The target is a DUF6973 domain-containing protein from Mycobacteroides abscessus.

Target sequence: MNPVDCSRSQSSPQKAVDESKKAFPESQNEFDNRLDAARHCIWQGLMTEMANQDFAKRMGYAHEIDSPSPTAGPRKMDEHNNDIGQAIGLQNEGNQQAIIDQCITKATSAAIVPNMDTIADLSAYAGQLVAMRPN

Starting minibinder: MDLARLAELIFMYFSIFASEIAREDDDELLERYKRAVVVLAGADPDSASLRRADDDPNVLIFRWRKGDERYRIRLYFDDDGDLESLRLEEIS

Every structure and every change in binding here is predicted, not measured.

Our first mutant is L40Y+L83H. The binder's L40, on helix 2, rests against target M47, F55 and M59, while L83, in a loop, makes a backbone hydrogen bond to target R8. If we introduce this pair, binding is predicted to weaken. Y40 keeps those neighbours and hydrogen-bonds to target W43, but binder M12 loses contact with W43, and H83 gives up the bond to R8. Either replacement could be responsible. The parent, our best design so far, remains the starting sequence.

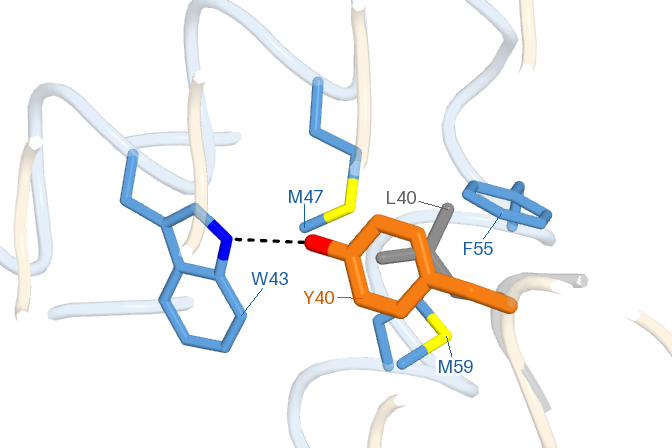
L40Y beside target W43, M47, F55 and M59, with the old side chain gray, the new one orange and the target blue. In every panel, a dashed line is a polar contact in that particular model; the text counts only contacts that most of the models share.

Next is A7I+F17E, both on helix 1. A7 touches target V4, and F17 nestles among target R39, H40, W43 and H63. In silico, affinity falls far below the parent's. I7 extends to target D5 and C6, but E17 retains only H63, with a hydrogen bond. Losing the ring is the likely cost, since a carboxylate is a poor substitute against aromatic side chains.

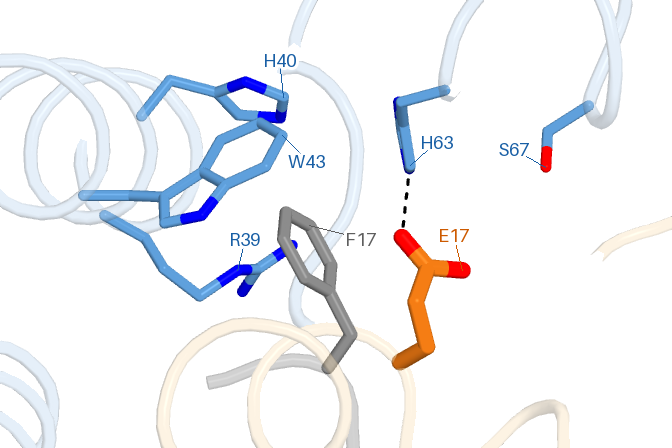
F17E with target R39, H40, W43 and H63.

Now consider Y13W+D78W. Y13, on helix 1, lies against target W43 and M59 and hydrogen-bonds to H63; the loop residue D78 forms a salt bridge with target R8. When both become tryptophan, predicted binding is greatly weakened. W13 still meets W43 and H63 but loses M59 and the hydrogen bond. W78 only grazes R8, which pairs with binder D82 instead. The site around position 13 may need tyrosine's particular shape and hydroxyl.

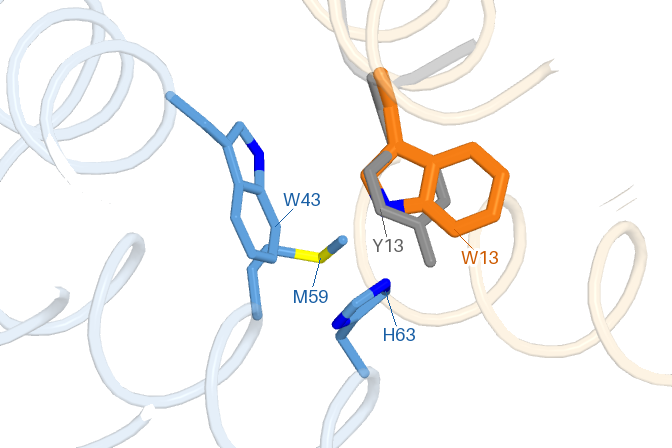
Y13W with target W43, M59 and H63.

M12Y+L88M changes helix 1 and strand 4. M12 sits among target P13, W43, L46 and M47, and L88 pairs backbone to backbone with target V4. With these replacements, we expect weaker binding. The backbone pairing survives, but Y12 trades W43 and M47 for target M50 and a hydrogen bond to Q96. The rigid ring probably cannot settle into the hydrophobic pocket that methionine occupies.

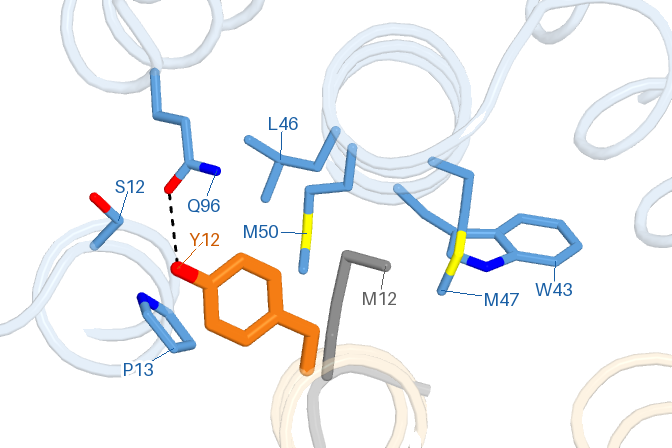
M12Y with target P13, W43, L46, M47, M50 and Q96.

In L3F+D78N, we change a helix 1 leucine that skims target M1 and V4, and the aspartate paired with target R8. Computed affinity is on par with the parent's, so the parent stays. F3 leans on target M1, and although N78 loses the salt bridge, binder D82 and E84 both pair with R8. Nearby acids seem able to cover for D78, which points to Y13W as the costlier half of Y13W+D78W.

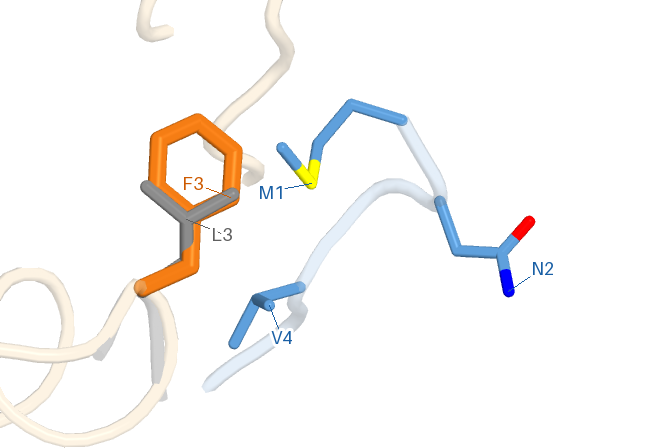
L3F with target M1, N2 and V4.

Y13I+R32K revisits the tyrosine bonded to target H63, along with a helix 2 arginine lying against target D66 and P68. When these enter the parent, modelled binding is weakened. I13 reaches target W43 and M47 but neither M59 nor H63. K32 makes little contact, and binder R35 loses its salt bridge to D66. This again suggests a preference for tyrosine, though the lysine may share the blame.

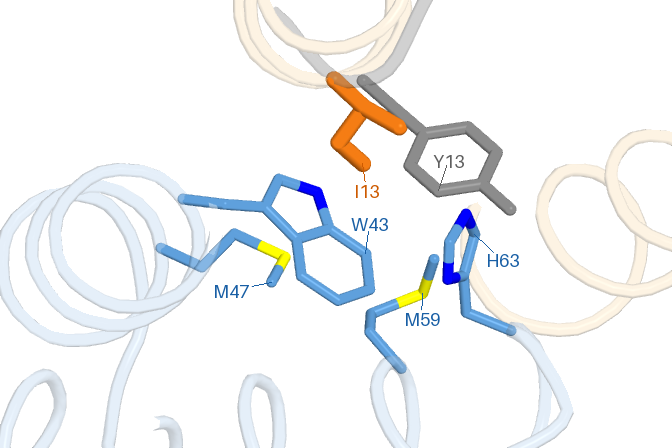
Y13I with target W43, M47, M59 and H63.

Take E8A+M12L, both on helix 1. E8 only brushes target C6 and M50, while M12 occupies the pocket of target P13, W43, L46 and M47. If we make both replacements, binding is predicted to improve. L12 keeps the same partners and A8 stays peripheral, while binder R5 and S19 actually lose hydrogen bonds, so the contacts don't explain the gain. Perhaps leucine fills the pocket with less flexibility to lose, or alanine steadies the helix. This mutant becomes the parent.

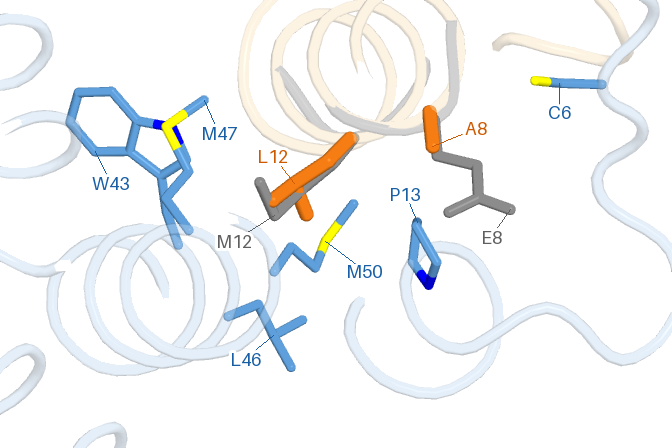
E8A and M12L with target C6, P13, W43, L46, M47 and M50.

From there we try A8F+L88M. A8 hardly reaches target C6 and M50, and L88 holds target V4 through its backbone. In silico, affinity declines sharply. F8 now presses against target S11 and M50, and M88 preserves the backbone bond. The contacts give no clear cause: the ring may crowd the interface, or methionine may suit the strand poorly.

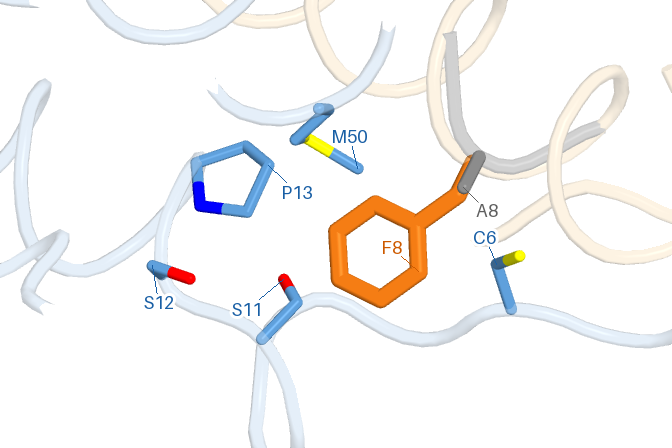
A8F with target C6, S11, P13 and M50.

L9F+F11Y enlarges two helix 1 residues. L9 touches target M47, M50 and F55, and F11 covers target C6, S7, R8 and P13. When we introduce them, predicted binding is weakened. F9 adds target A51, while Y11 exchanges packing against R8 for a hydrogen bond to its backbone. Both sites may already be comfortably filled, leaving little use for extra bulk.

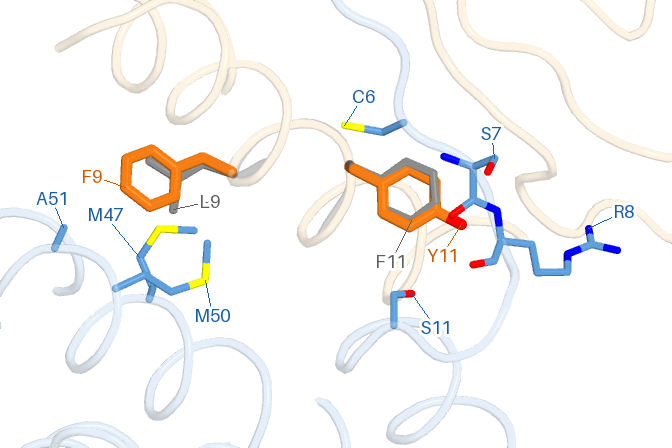
L9F and F11Y with target C6, S7, R8, M47, M50 and A51.

E84Y+L88I takes us to strand 4. E84 and L88 make backbone hydrogen bonds with target R8 and V4, respectively, and E84 also lies against R8. If both are replaced, binding is expected to weaken greatly. Yet those contacts all persist, so the reason is uncertain. Removing a negative charge beside R8 may hurt, as may the loss of binder A7's contact with V4.

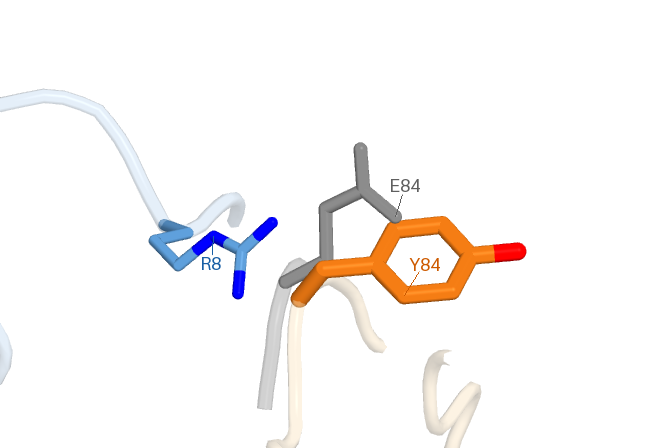
E84Y with target R8.

Now A36L+S85A. A36, on helix 2, is just within reach of target M59 and A62, and S85, on strand 4, grazes target C6 and S7. Computed affinity improves over the parent. L36 settles against M59, while A85 remains marginal. Elsewhere, binder S19 regains its hydrogen bond to target E30, and binder E20 its contact with target F31 and salt bridge to R39. Leucine plausibly fills spare hydrophobic space, although we cannot separate the two replacements. Both join E8A+M12L in the parent.

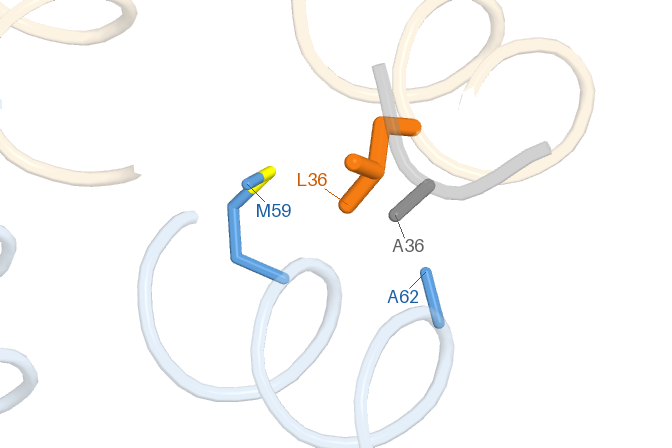
A36L with target M59 and A62.

S19N+R23L alters the far end of helix 1, where S19 hydrogen-bonds to target E30 and R23 lies against target F31. When these go into the parent, modelled binding is weakened. Neither new side chain holds a lasting contact with the target. The small hydroxyl and the long arginine probably match the distances to this target loop better than their substitutes do.

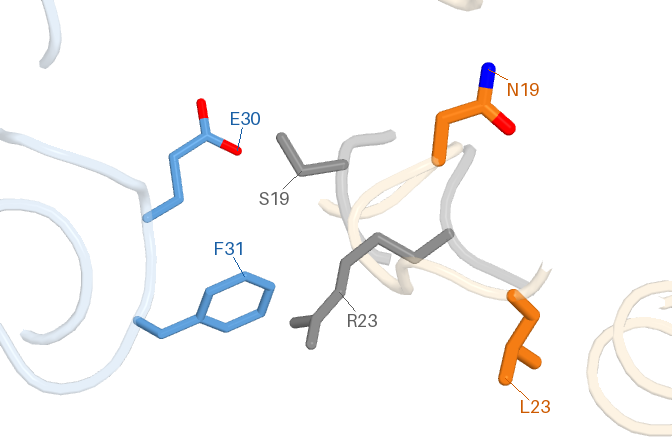
S19N and R23L with target E30 and F31.

D82E+L86M is a conservative pair. The loop residue D82 forms a salt bridge with target K21, and L86, on strand 4, meets target C6 through both packing and a backbone bond. If we introduce the pair, binding is predicted to weaken. Those interactions all remain, leaving no obvious local cause. Binder R35 and V39 lose contacts with target A62 and F55, respectively, which may reflect a shift of helix 2.

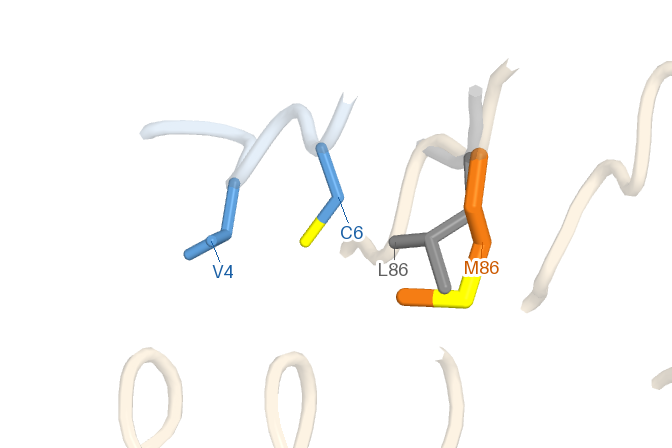
L86M with target V4 and C6.

L9F+D82E combines replacements we have met separately, at the leucine among target M47, M50 and F55 and the aspartate paired with target K21. In silico, affinity drops far below the parent's. F9 again adds target A51, and E82 pairs with both target R8 and K21, while binder E84 stops packing against R8. The contacts don't account for so large a drop; strain from the bigger side chains is one possibility.

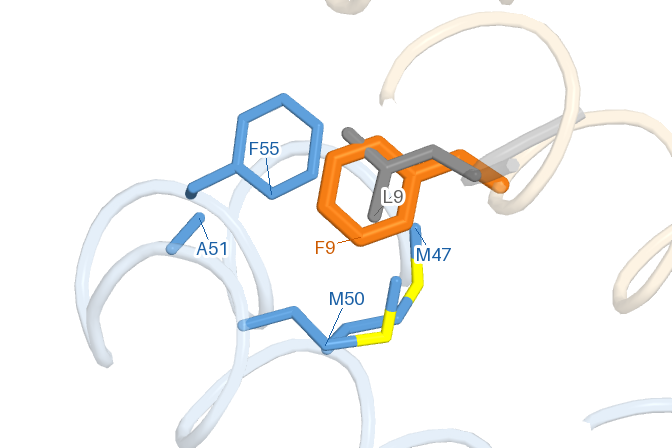
L9F with target M47, M50, A51 and F55.

L9F+S15V changes that same leucine and a helix 1 serine that skims target P13 and V17. When both are introduced, predicted binding is weakened. V15 now rests on P13, and F9 reaches target A51 as before. Added hydrophobic contact is apparently not enough, and suspicion grows that the ring fits poorly.

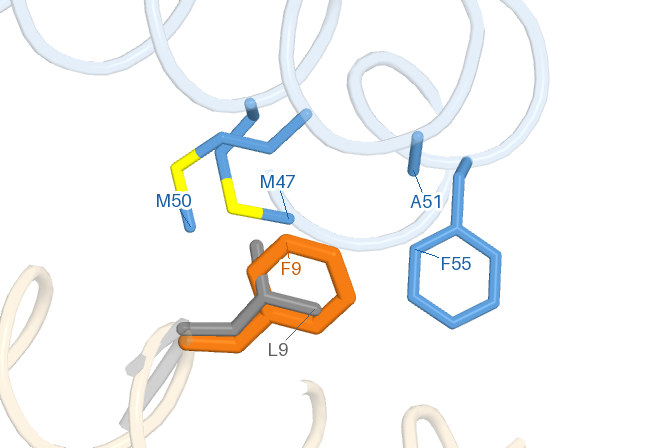
L9F beside target M47, M50, A51 and F55.

L9F+S19P pairs the same replacement with a change to the serine bonded to target E30. With these in the binder, we expect binding to weaken. F9 behaves as before, and P19 touches target E30 and F31 but loses the hydrogen bond. Proline may also disturb the helix. Every mutant containing L9F fares worse than its parent, which implicates the ring, though it is never tested alone.

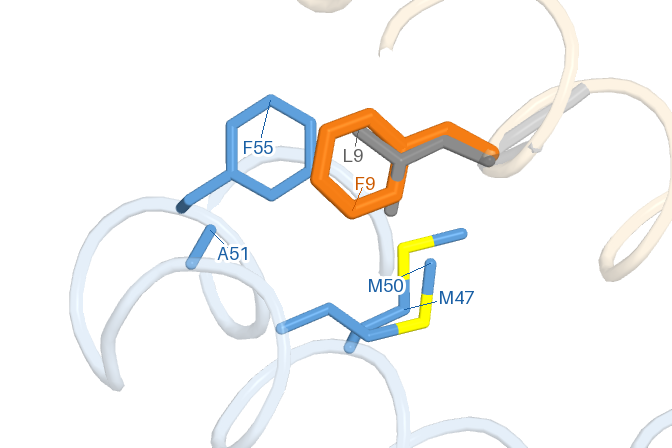
L9F amid target M47, M50, A51 and F55.

The best design overall is therefore E8A+M12L+A36L+S85A, with a confidently modelled interface and better predicted binding than the start.

Its sequence: MDLARLAALIFLYFSIFASEIAREDDDELLERYKRLVVVLAGADPDSASLRRADDDPNVLIFRWRKGDERYRIRLYFDDDGDLEALRLEEIS

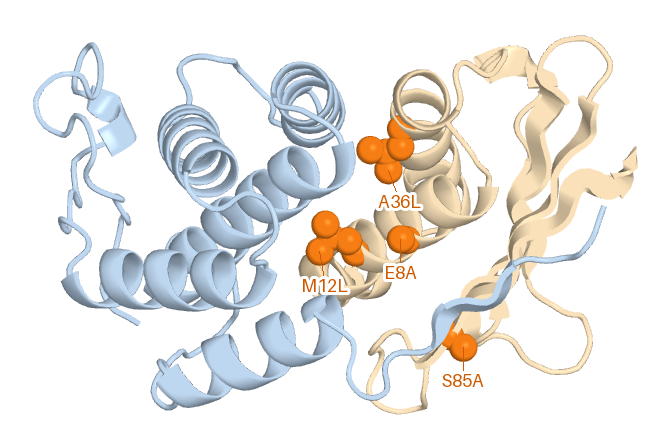
The final complex, with the target pale blue, the binder pale orange and side chains that differ from the start as orange spheres.

So what does this target want? The predictions favor a closely fitted hydrophobic face on helix 1: leucines at binder positions 9 and 12 around target M47, phenylalanine at 11 against target P13, and Y13 and F17 against target W43 and H63. On helix 2, they favor aliphatic L36, V39 and L40 over target M59. Alanine suits the peripheral binder positions 8 and 85, though each arrives together with a leucine.

Around that core, they favor keeping binder E84, L86 and L88 paired with the backbone of target R8, C6 and V4. At the rim, the best design keeps its S19, E20 and R23 near target E30, F31 and R39, its arginines facing target D66, and its acids near target R8 and K21. The predictions argue against new aromatic bulk at binder positions 8, 9, 12 and 40, and against giving up Y13 or F17. Extra contacts often accompany weaker predicted binding here, so fit appears to matter more than size.